Engineer: The target is a PadR family transcriptional regulator: MQDKILRRLFLGFIQIHILHHAKEEPFYGSWMMQELEHHGYEISAGTLYPILHNMEKNGLLTVENQVEDGKMKKYYSITKEGCLVLNEAKIKIRQLIDELL

The starting antibody Fv, with heavy (HC) and light (LC) chains each numbered sequentially, is: VH: QVQLQQSGPRLVRPSQTLSLTCAISGDSISNIFDTWSWIRQSPSRGLEWLGRTYYEAGWLNDYAVSVKSRITVNPDTSRNQFTLQLNSVTPEDTALYYCARKIIVADQGNEPREEYWGQGTLVTVSS VL: QSALTQPASVSGSPGQSITISCTGTSSDVINRGLVNWYQQHPDKAPKVLLYEISGRASGVSSRFSGSKSGNTASLTISGLQAEDQADYHCSSRASNNRYVFGGGTKLTVL

The two are predicted to dock like this:
Amino acid sequence: MQDKILRRLFLGFIQIHILHHAKEEPFYGSWMMQELEHHGYEISAGTLYPILHNMEKNGLLTVENQVEDGKMKKYYSITKEGCLVLNEAKIKIRQLIDELL
Amino acid sequence: QVQLQQSGPRLVRPSQTLSLTCAISGDSISNIFDTWSWIRQSPSRGLEWLGRTYYEAGWLNDYAVSVKSRITVNPDTSRNQFTLQLNSVTPEDTALYYCARKIIVADQGNEPREEYWGQGTLVTVSS
Amino acid sequence: QSALTQPASVSGSPGQSITISCTGTSSDVINRGLVNWYQQHPDKAPKVLLYEISGRASGVSSRFSGSKSGNTASLTISGLQAEDQADYHCSSRASNNRYVFGGGTKLTVL
Repeated sequence: MQDKILRRLFLGFIQIHILHHAKEEPFYGSWMMQELEHHGYEISAGTLYPILHNMEKNGLLTVENQVEDGKMKKYYSITKEGCLVLNEAKIKIRQLIDELL
Repeated sequence: QVQLQQSGPRLVRPSQTLSLTCAISGDSISNIFDTWSWIRQSPSRGLEWLGRTYYEAGWLNDYAVSVKSRITVNPDTSRNQFTLQLNSVTPEDTALYYCARKIIVADQGNEPREEYWGQGTLVTVSS
Repeated sequence: QSALTQPASVSGSPGQSITISCTGTSSDVINRGLVNWYQQHPDKAPKVLLYEISGRASGVSSRFSGSKSGNTASLTISGLQAEDQADYHCSSRASNNRYVFGGGTKLTVL
């Protein structure tokens, strides 16, 4: 039970990380894998890529294909709706920090 | 039509504070989709990004390491403008100063990320 | 000691293709950040040509293209024309939400 609750929370935190980085600069999936691992998240490609796809499908991210080193890479960028979600999430995070810390 | 209009003195004495203003028309400085930057250009250093201000759940700033101890970039929401203050200037701060708007999220139908630059202000630091 | 290195100058004849390189001193600068390219004619502000490696800004000719390989981004100008004579700058995001410019490249059209 508690592992499922923590996993849901961490998946939420991961989505906020994704929005933050997509707002700062477009990124490709394996870059985000490395970035999340550096922040202490254990996430597999089988978990991350469906999250990215779902965020794109829900209009929070958009995808552009770019050719690099002869290979096609999908770059994810934030949308206007994604920016609005990120802004609201940061407001809630600040409120939570003020109450807990 | 977003436009950036720069103003400020063109001559500043060493040790004084360089102050420039960038007025924005056509959009709000407070929108969460953009960042507002200062860049300078000199023959010896080329283009040099100095810093930015932007609104995201409060006002935030990022500054270049080379000037971080001397720089302040402030929004002025009531006048829809932002300012550069660079303290303790030396002749090495002589440069052409630009303000710029970087669009983080493009509007629908205007799809590529765009940048708008002010006209530039040549500031000379000399006694 | 710029984090981005460009050749100081390049030249080409009308109709040729030329390439201007922008190499990061650390793979994180180029790999973490996408590269923008700017064209600057004398006495004018820089104008963005390419954003995010290869995206063309509004009104920019398809003669301008961009690519990335390893720690180097490249701007290619095909069908070189006299009006392409200008300074060209690259920029990328550095660590801690900072931005850096390359030293600039003067393109001479012979």

Analyst: All structures here are modeled, so every effect on binding is a prediction, not a measurement.

Engineer: What does E to L at HC position 56 do?

Analyst: HC E56, in CDR-H2, lies against target K23 and K90 and forms salt bridges with them. With leucine, predicted binding is far weaker than for the starting design. No reliable pose emerges, probably because a hydrocarbon side chain cannot pair with those lysines.

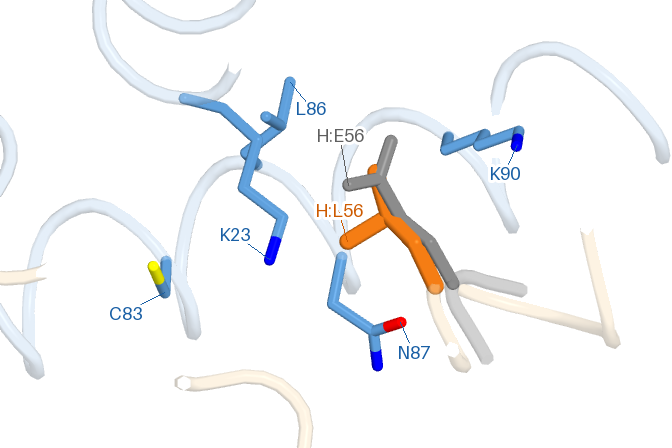
E to L at HC position 56, old side chain gray and new orange, with target K23, C83, L86, N87 and K90 in blue. Throughout, dashed lines are the polar contacts of just the one model drawn; the description keeps to bonds found in a majority of the models.

Engineer: And S to T at LC position 54?

Analyst: This CDR-L2 serine only grazes target Q66. The candidate ranks about the same, so serine stays. Threonine makes equally faint contact, suggesting that its extra methyl group adds little.

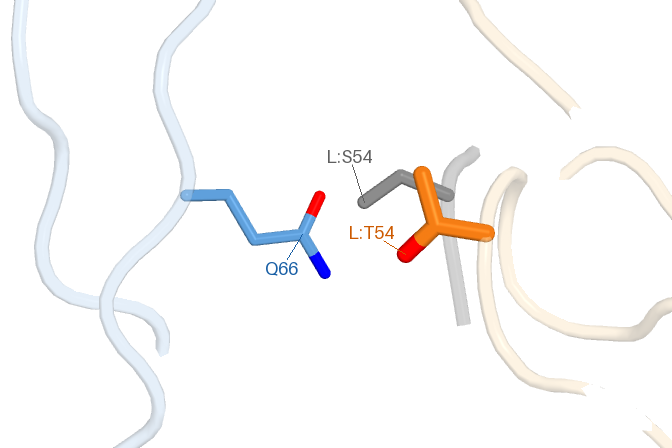
S to T at LC position 54, with target Q66.

Engineer: What about Y to T at HC position 54?

Analyst: HC Y54 has only marginal contact with target E24. Threonine ranks worse and yields no dependable pose. So faint a contact hardly explains the loss, though the ring may help support CDR-H2.

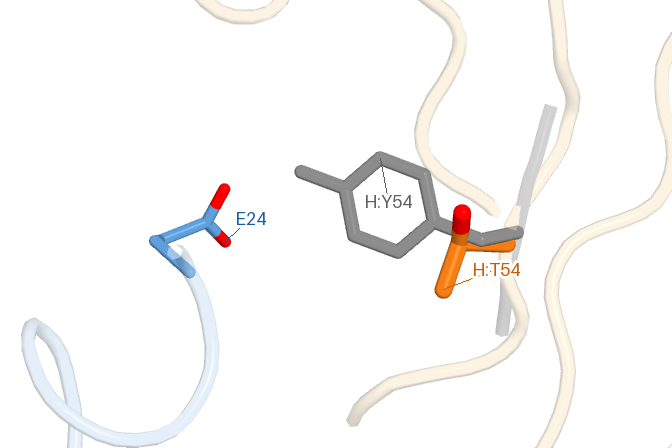
Y to T at HC position 54, with target E24.

Engineer: How does I to E at HC position 32 fare?

Analyst: HC I32, in CDR-H1, rests against C83, L84 and N87 on a target helix and has a backbone hydrogen bond with target K23. Predicted binding is weaker with glutamate. The pose is uncertain, and the likely cost is placing a charge against a largely nonpolar patch.

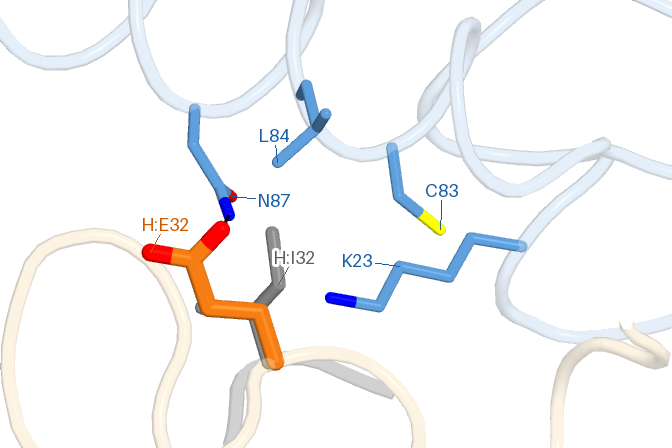
I to E at HC position 32, with target K23, C83, L84 and N87.

Engineer: What happens with R to E at LC position 32?

Analyst: This CDR-L1 arginine leans on target W31 and forms a salt bridge with target E35. The charge reversal ranks worse. It gives no convincing complex, plausibly because attraction to E35 becomes repulsion.

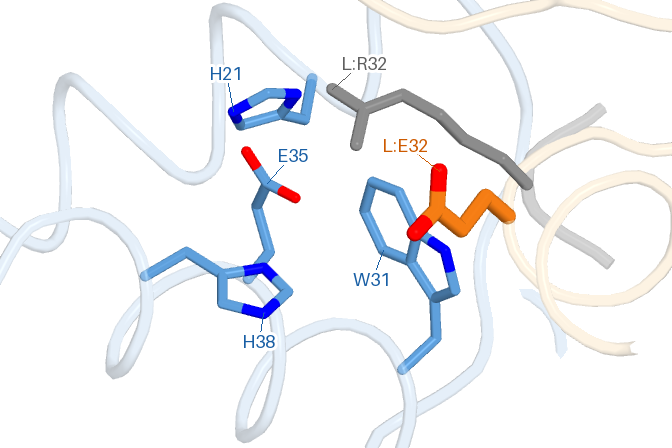
R to E at LC position 32, with target H21, W31, E35 and H38.

Engineer: Back at HC position 32, what about I to D?

Analyst: Again this replaces the isoleucine covering target C83, L84 and N87. The candidate ranks far worse, with no trustworthy pose. Both acids seem ill suited to this patch, and the shorter aspartate has even less hydrocarbon to offer it.

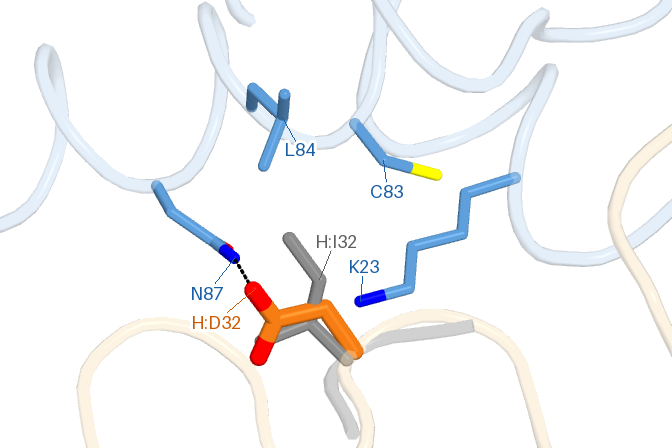
I to D at HC position 32, with target K23, C83, L84 and N87.

Engineer: And A to K at HC position 57?

Analyst: HC A57 sits against target K90 and has a backbone hydrogen bond with target N87. Lysine makes predicted binding much weaker. Its placement is unresolved, but a long, positive side chain could both crowd the helix and repel K90.

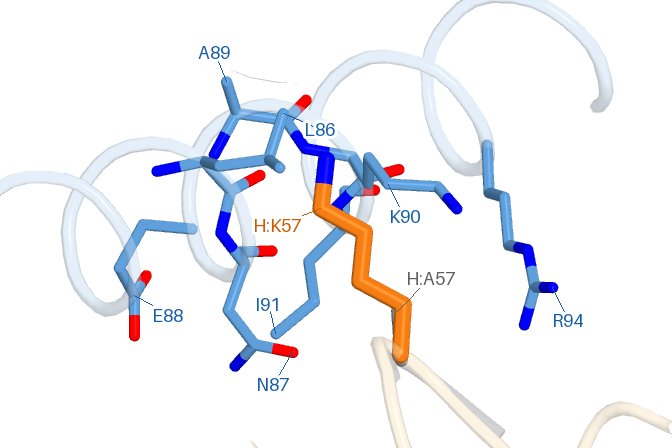
A to K at HC position 57, overlaid on the earlier pose, with target N87, K90, I91 and R94.

Engineer: What comes of Y to N at LC position 99?

Analyst: LC Y99, in CDR-L3, just brushes target E24. The ranking is essentially unchanged, and tyrosine is retained. Asparagine has no persistent target contact. LC R93 gains a salt bridge with E24 while LC S69 loses its hydrogen bond to target D69, changes that may offset each other.

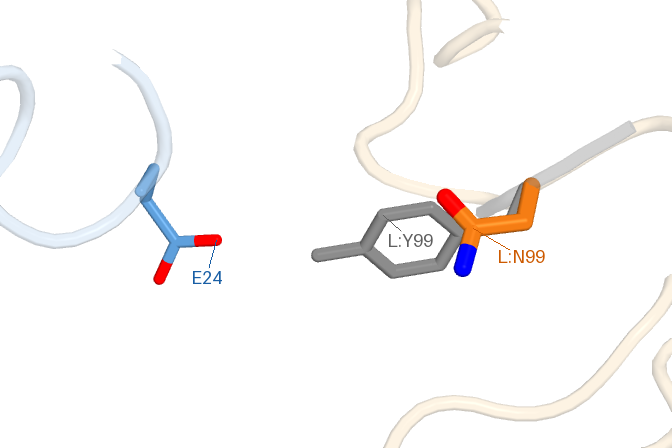
Y to N at LC position 99, with target E24.

Engineer: How about I to Y at HC position 104?

Analyst: HC I104, in CDR-H3, presses against target K23. Tyrosine ranks far worse. There is no reliable pose to inspect, but the ring may be too bulky for the space beside that lysine.

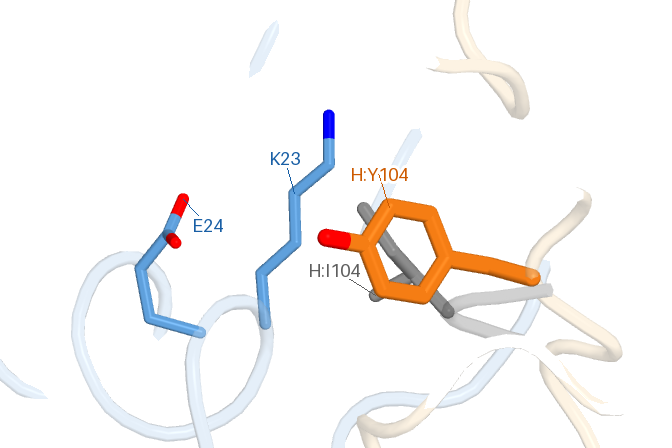
I to Y at HC position 104, with target K23 and E24.

Engineer: What does E to W at HC position 56 give?

Analyst: It replaces the glutamate that bridges target K23 and K90. Predicted binding is far weaker, and the complex is poorly defined. As with leucine, hydrophobic surface apparently cannot stand in for the negative charge.

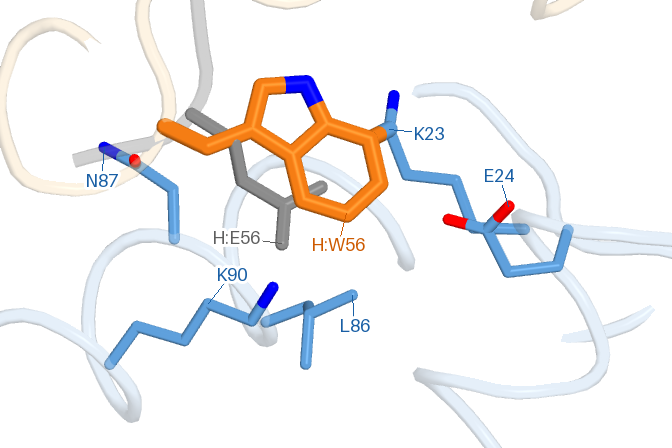
E to W at HC position 56, with target K23, E24, L86, N87 and K90.

Engineer: And T to F at HC position 35?

Analyst: HC T35, in CDR-H1, makes no consistent contact with the target. This candidate ranks better and replaces the starting design as the current lead. Phenylalanine reaches target K23 and E24, probably filling vacant space along their side chains. Elsewhere, HC A106 gains a backbone-to-backbone hydrogen bond with target I78, LC S54 a hydrogen bond to target Q66, and LC R93 a salt bridge with E24.

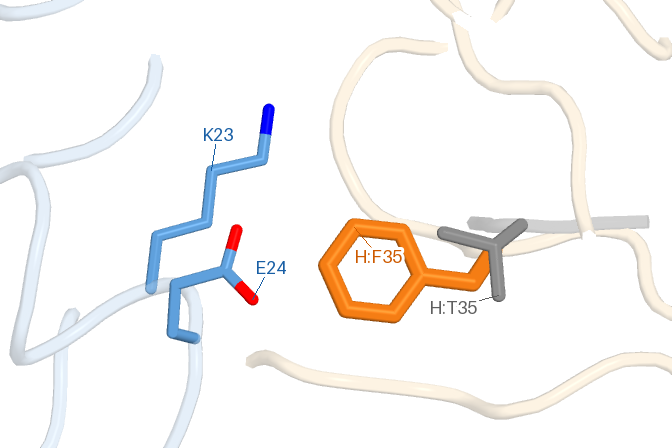
T to F at HC position 35, with target K23 and E24.

Engineer: On that background, what about E to Q at HC position 56?

Analyst: In the current lead, the glutamate still pairs with target K23 and K90 and also touches target L86. Glutamine ranks far worse, without a credible pose. It keeps nearly the same shape but is neutral, which points to lost charge as the problem it shares with leucine and tryptophan.

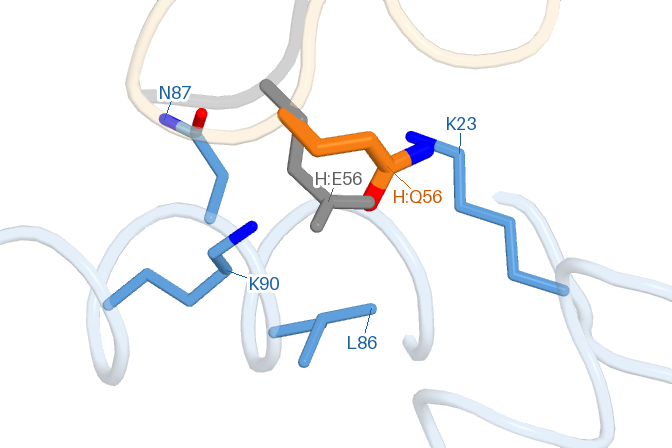
E to Q at HC position 56, overlaid on the earlier pose, with target K23, L86, N87 and K90.

Engineer: How does I to V at HC position 104 compare?

Analyst: The isoleucine still lies against target K23. Predicted binding is stronger with valine, which joins HC F35 in the current lead. Valine keeps the K23 contact, while HC V105 picks up packing against target C83, LC N97 meets target E24, and LC Y99 hydrogen bonds to E24. Taken with the tyrosine result, this suggests a tight space where a smaller side chain lets nearby loops settle.

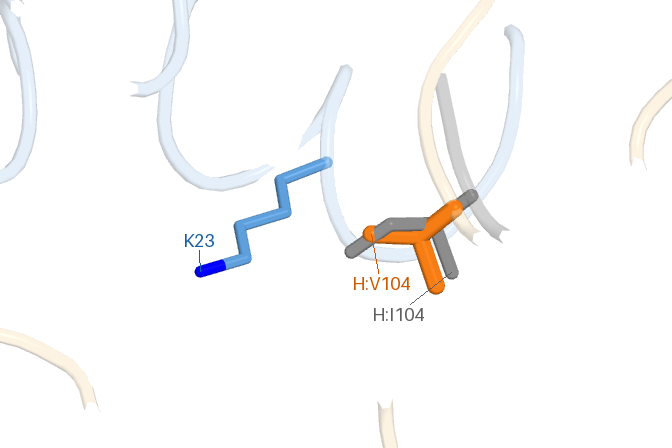
I to V at HC position 104, with target K23.

Engineer: What about Y to F at HC position 55?

Analyst: HC Y55 scarcely reaches target K23. The substitution ranks far worse than the current lead and leaves the pose uncertain. Target contacts do not explain this; the missing hydroxyl might help hold CDR-H2 in shape.

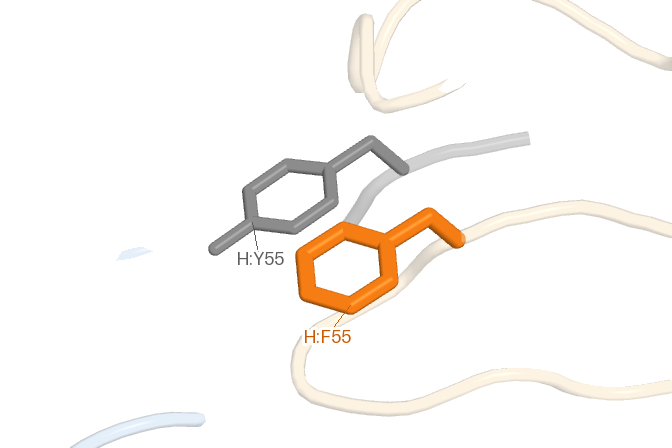
Y to F at HC position 55, with no target residue near enough to draw.

Engineer: And G to K at LC position 55?

Analyst: This CDR-L2 glycine makes only glancing contact with target Q66. Lysine ranks better and is carried into the current lead. It forms a salt bridge with E64 on a target strand, and that added charge pairing is the likely benefit.

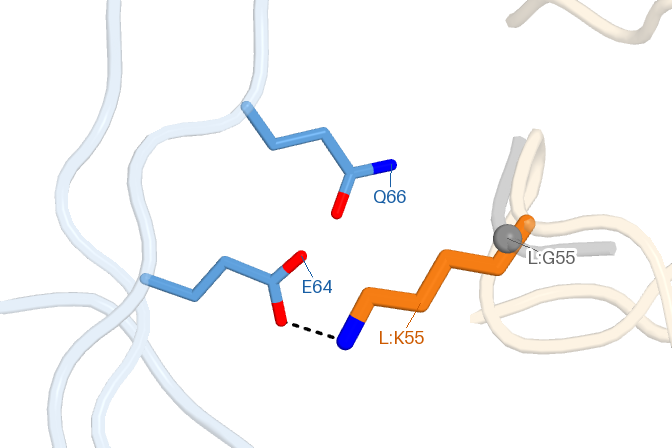
G to K at LC position 55, with target E64 and Q66.

Engineer: What does R to F at LC position 93 do?

Analyst: LC R93, in CDR-L3, lies across target E24 and E25. Predicted binding holds about level, so arginine stays. Phenylalanine covers the same residues. HC K102 gains a salt bridge with E25, and LC N31 gains hydrogen bonds with target W31. However, HC R52 loses its salt bridge with E24, and LC R32 its hydrogen bonds with target W31 and Q34. These shifts seem to cancel.

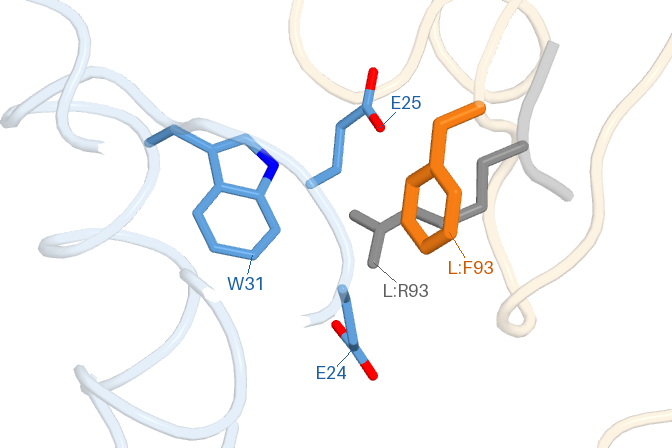
R to F at LC position 93, with target E24, E25 and W31.

Engineer: Which candidate ranks best overall?

Analyst: The one combining T to F at HC position 35, I to V at HC position 104 and G to K at LC position 55. It ranks far better than the start and has a confidently predicted interface. Its sequence is: VH: QVQLQQSGPRLVRPSQTLSLTCAISGDSISNIFDFWSWIRQSPSRGLEWLGRTYYEAGWLNDYAVSVKSRITVNPDTSRNQFTLQLNSVTPEDTALYYCARKIVVADQGNEPREEYWGQGTLVTVSS VL: QSALTQPASVSGSPGQSITISCTGTSSDVINRGLVNWYQQHPDKAPKVLLYEISKRASGVSSRFSGSKSGNTASLTISGLQAEDQADYHCSSRASNNRYVFGGGTKLTVL

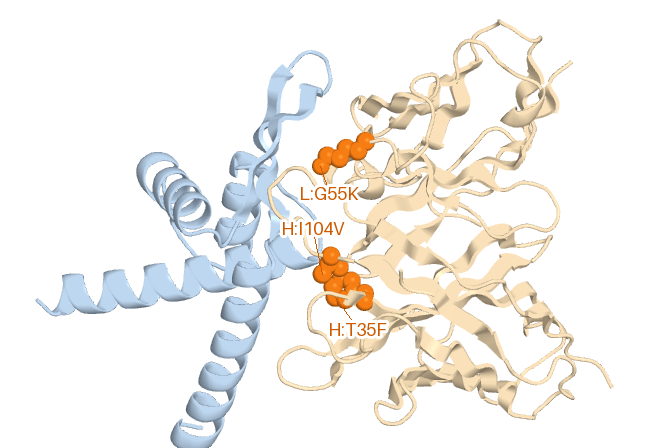
The final complex, target pale blue and binder pale orange, with side chains that differ from the start as orange spheres.

Engineer: So what does this target want from a binder?

Analyst: The predictions favor matched charges, especially glutamate at HC 56 for target K23 and K90, along with lysine at LC 55 for target E64. They also favor well-sized nonpolar side chains: isoleucine at HC 32 against target C83 and L84, phenylalanine at HC 35 and compact valine at HC 104 around K23, and small alanine at HC 57 beside K90. Arginine at LC 32, next to target W31, and the tyrosines at HC 54 and 55 are worth keeping, while LC 54, 93 and 99 tolerate the substitutions tried.

They argue against a neutral residue at HC 56, acids at position 32 of either chain, lysine at HC 57 and a bulky ring at HC 104.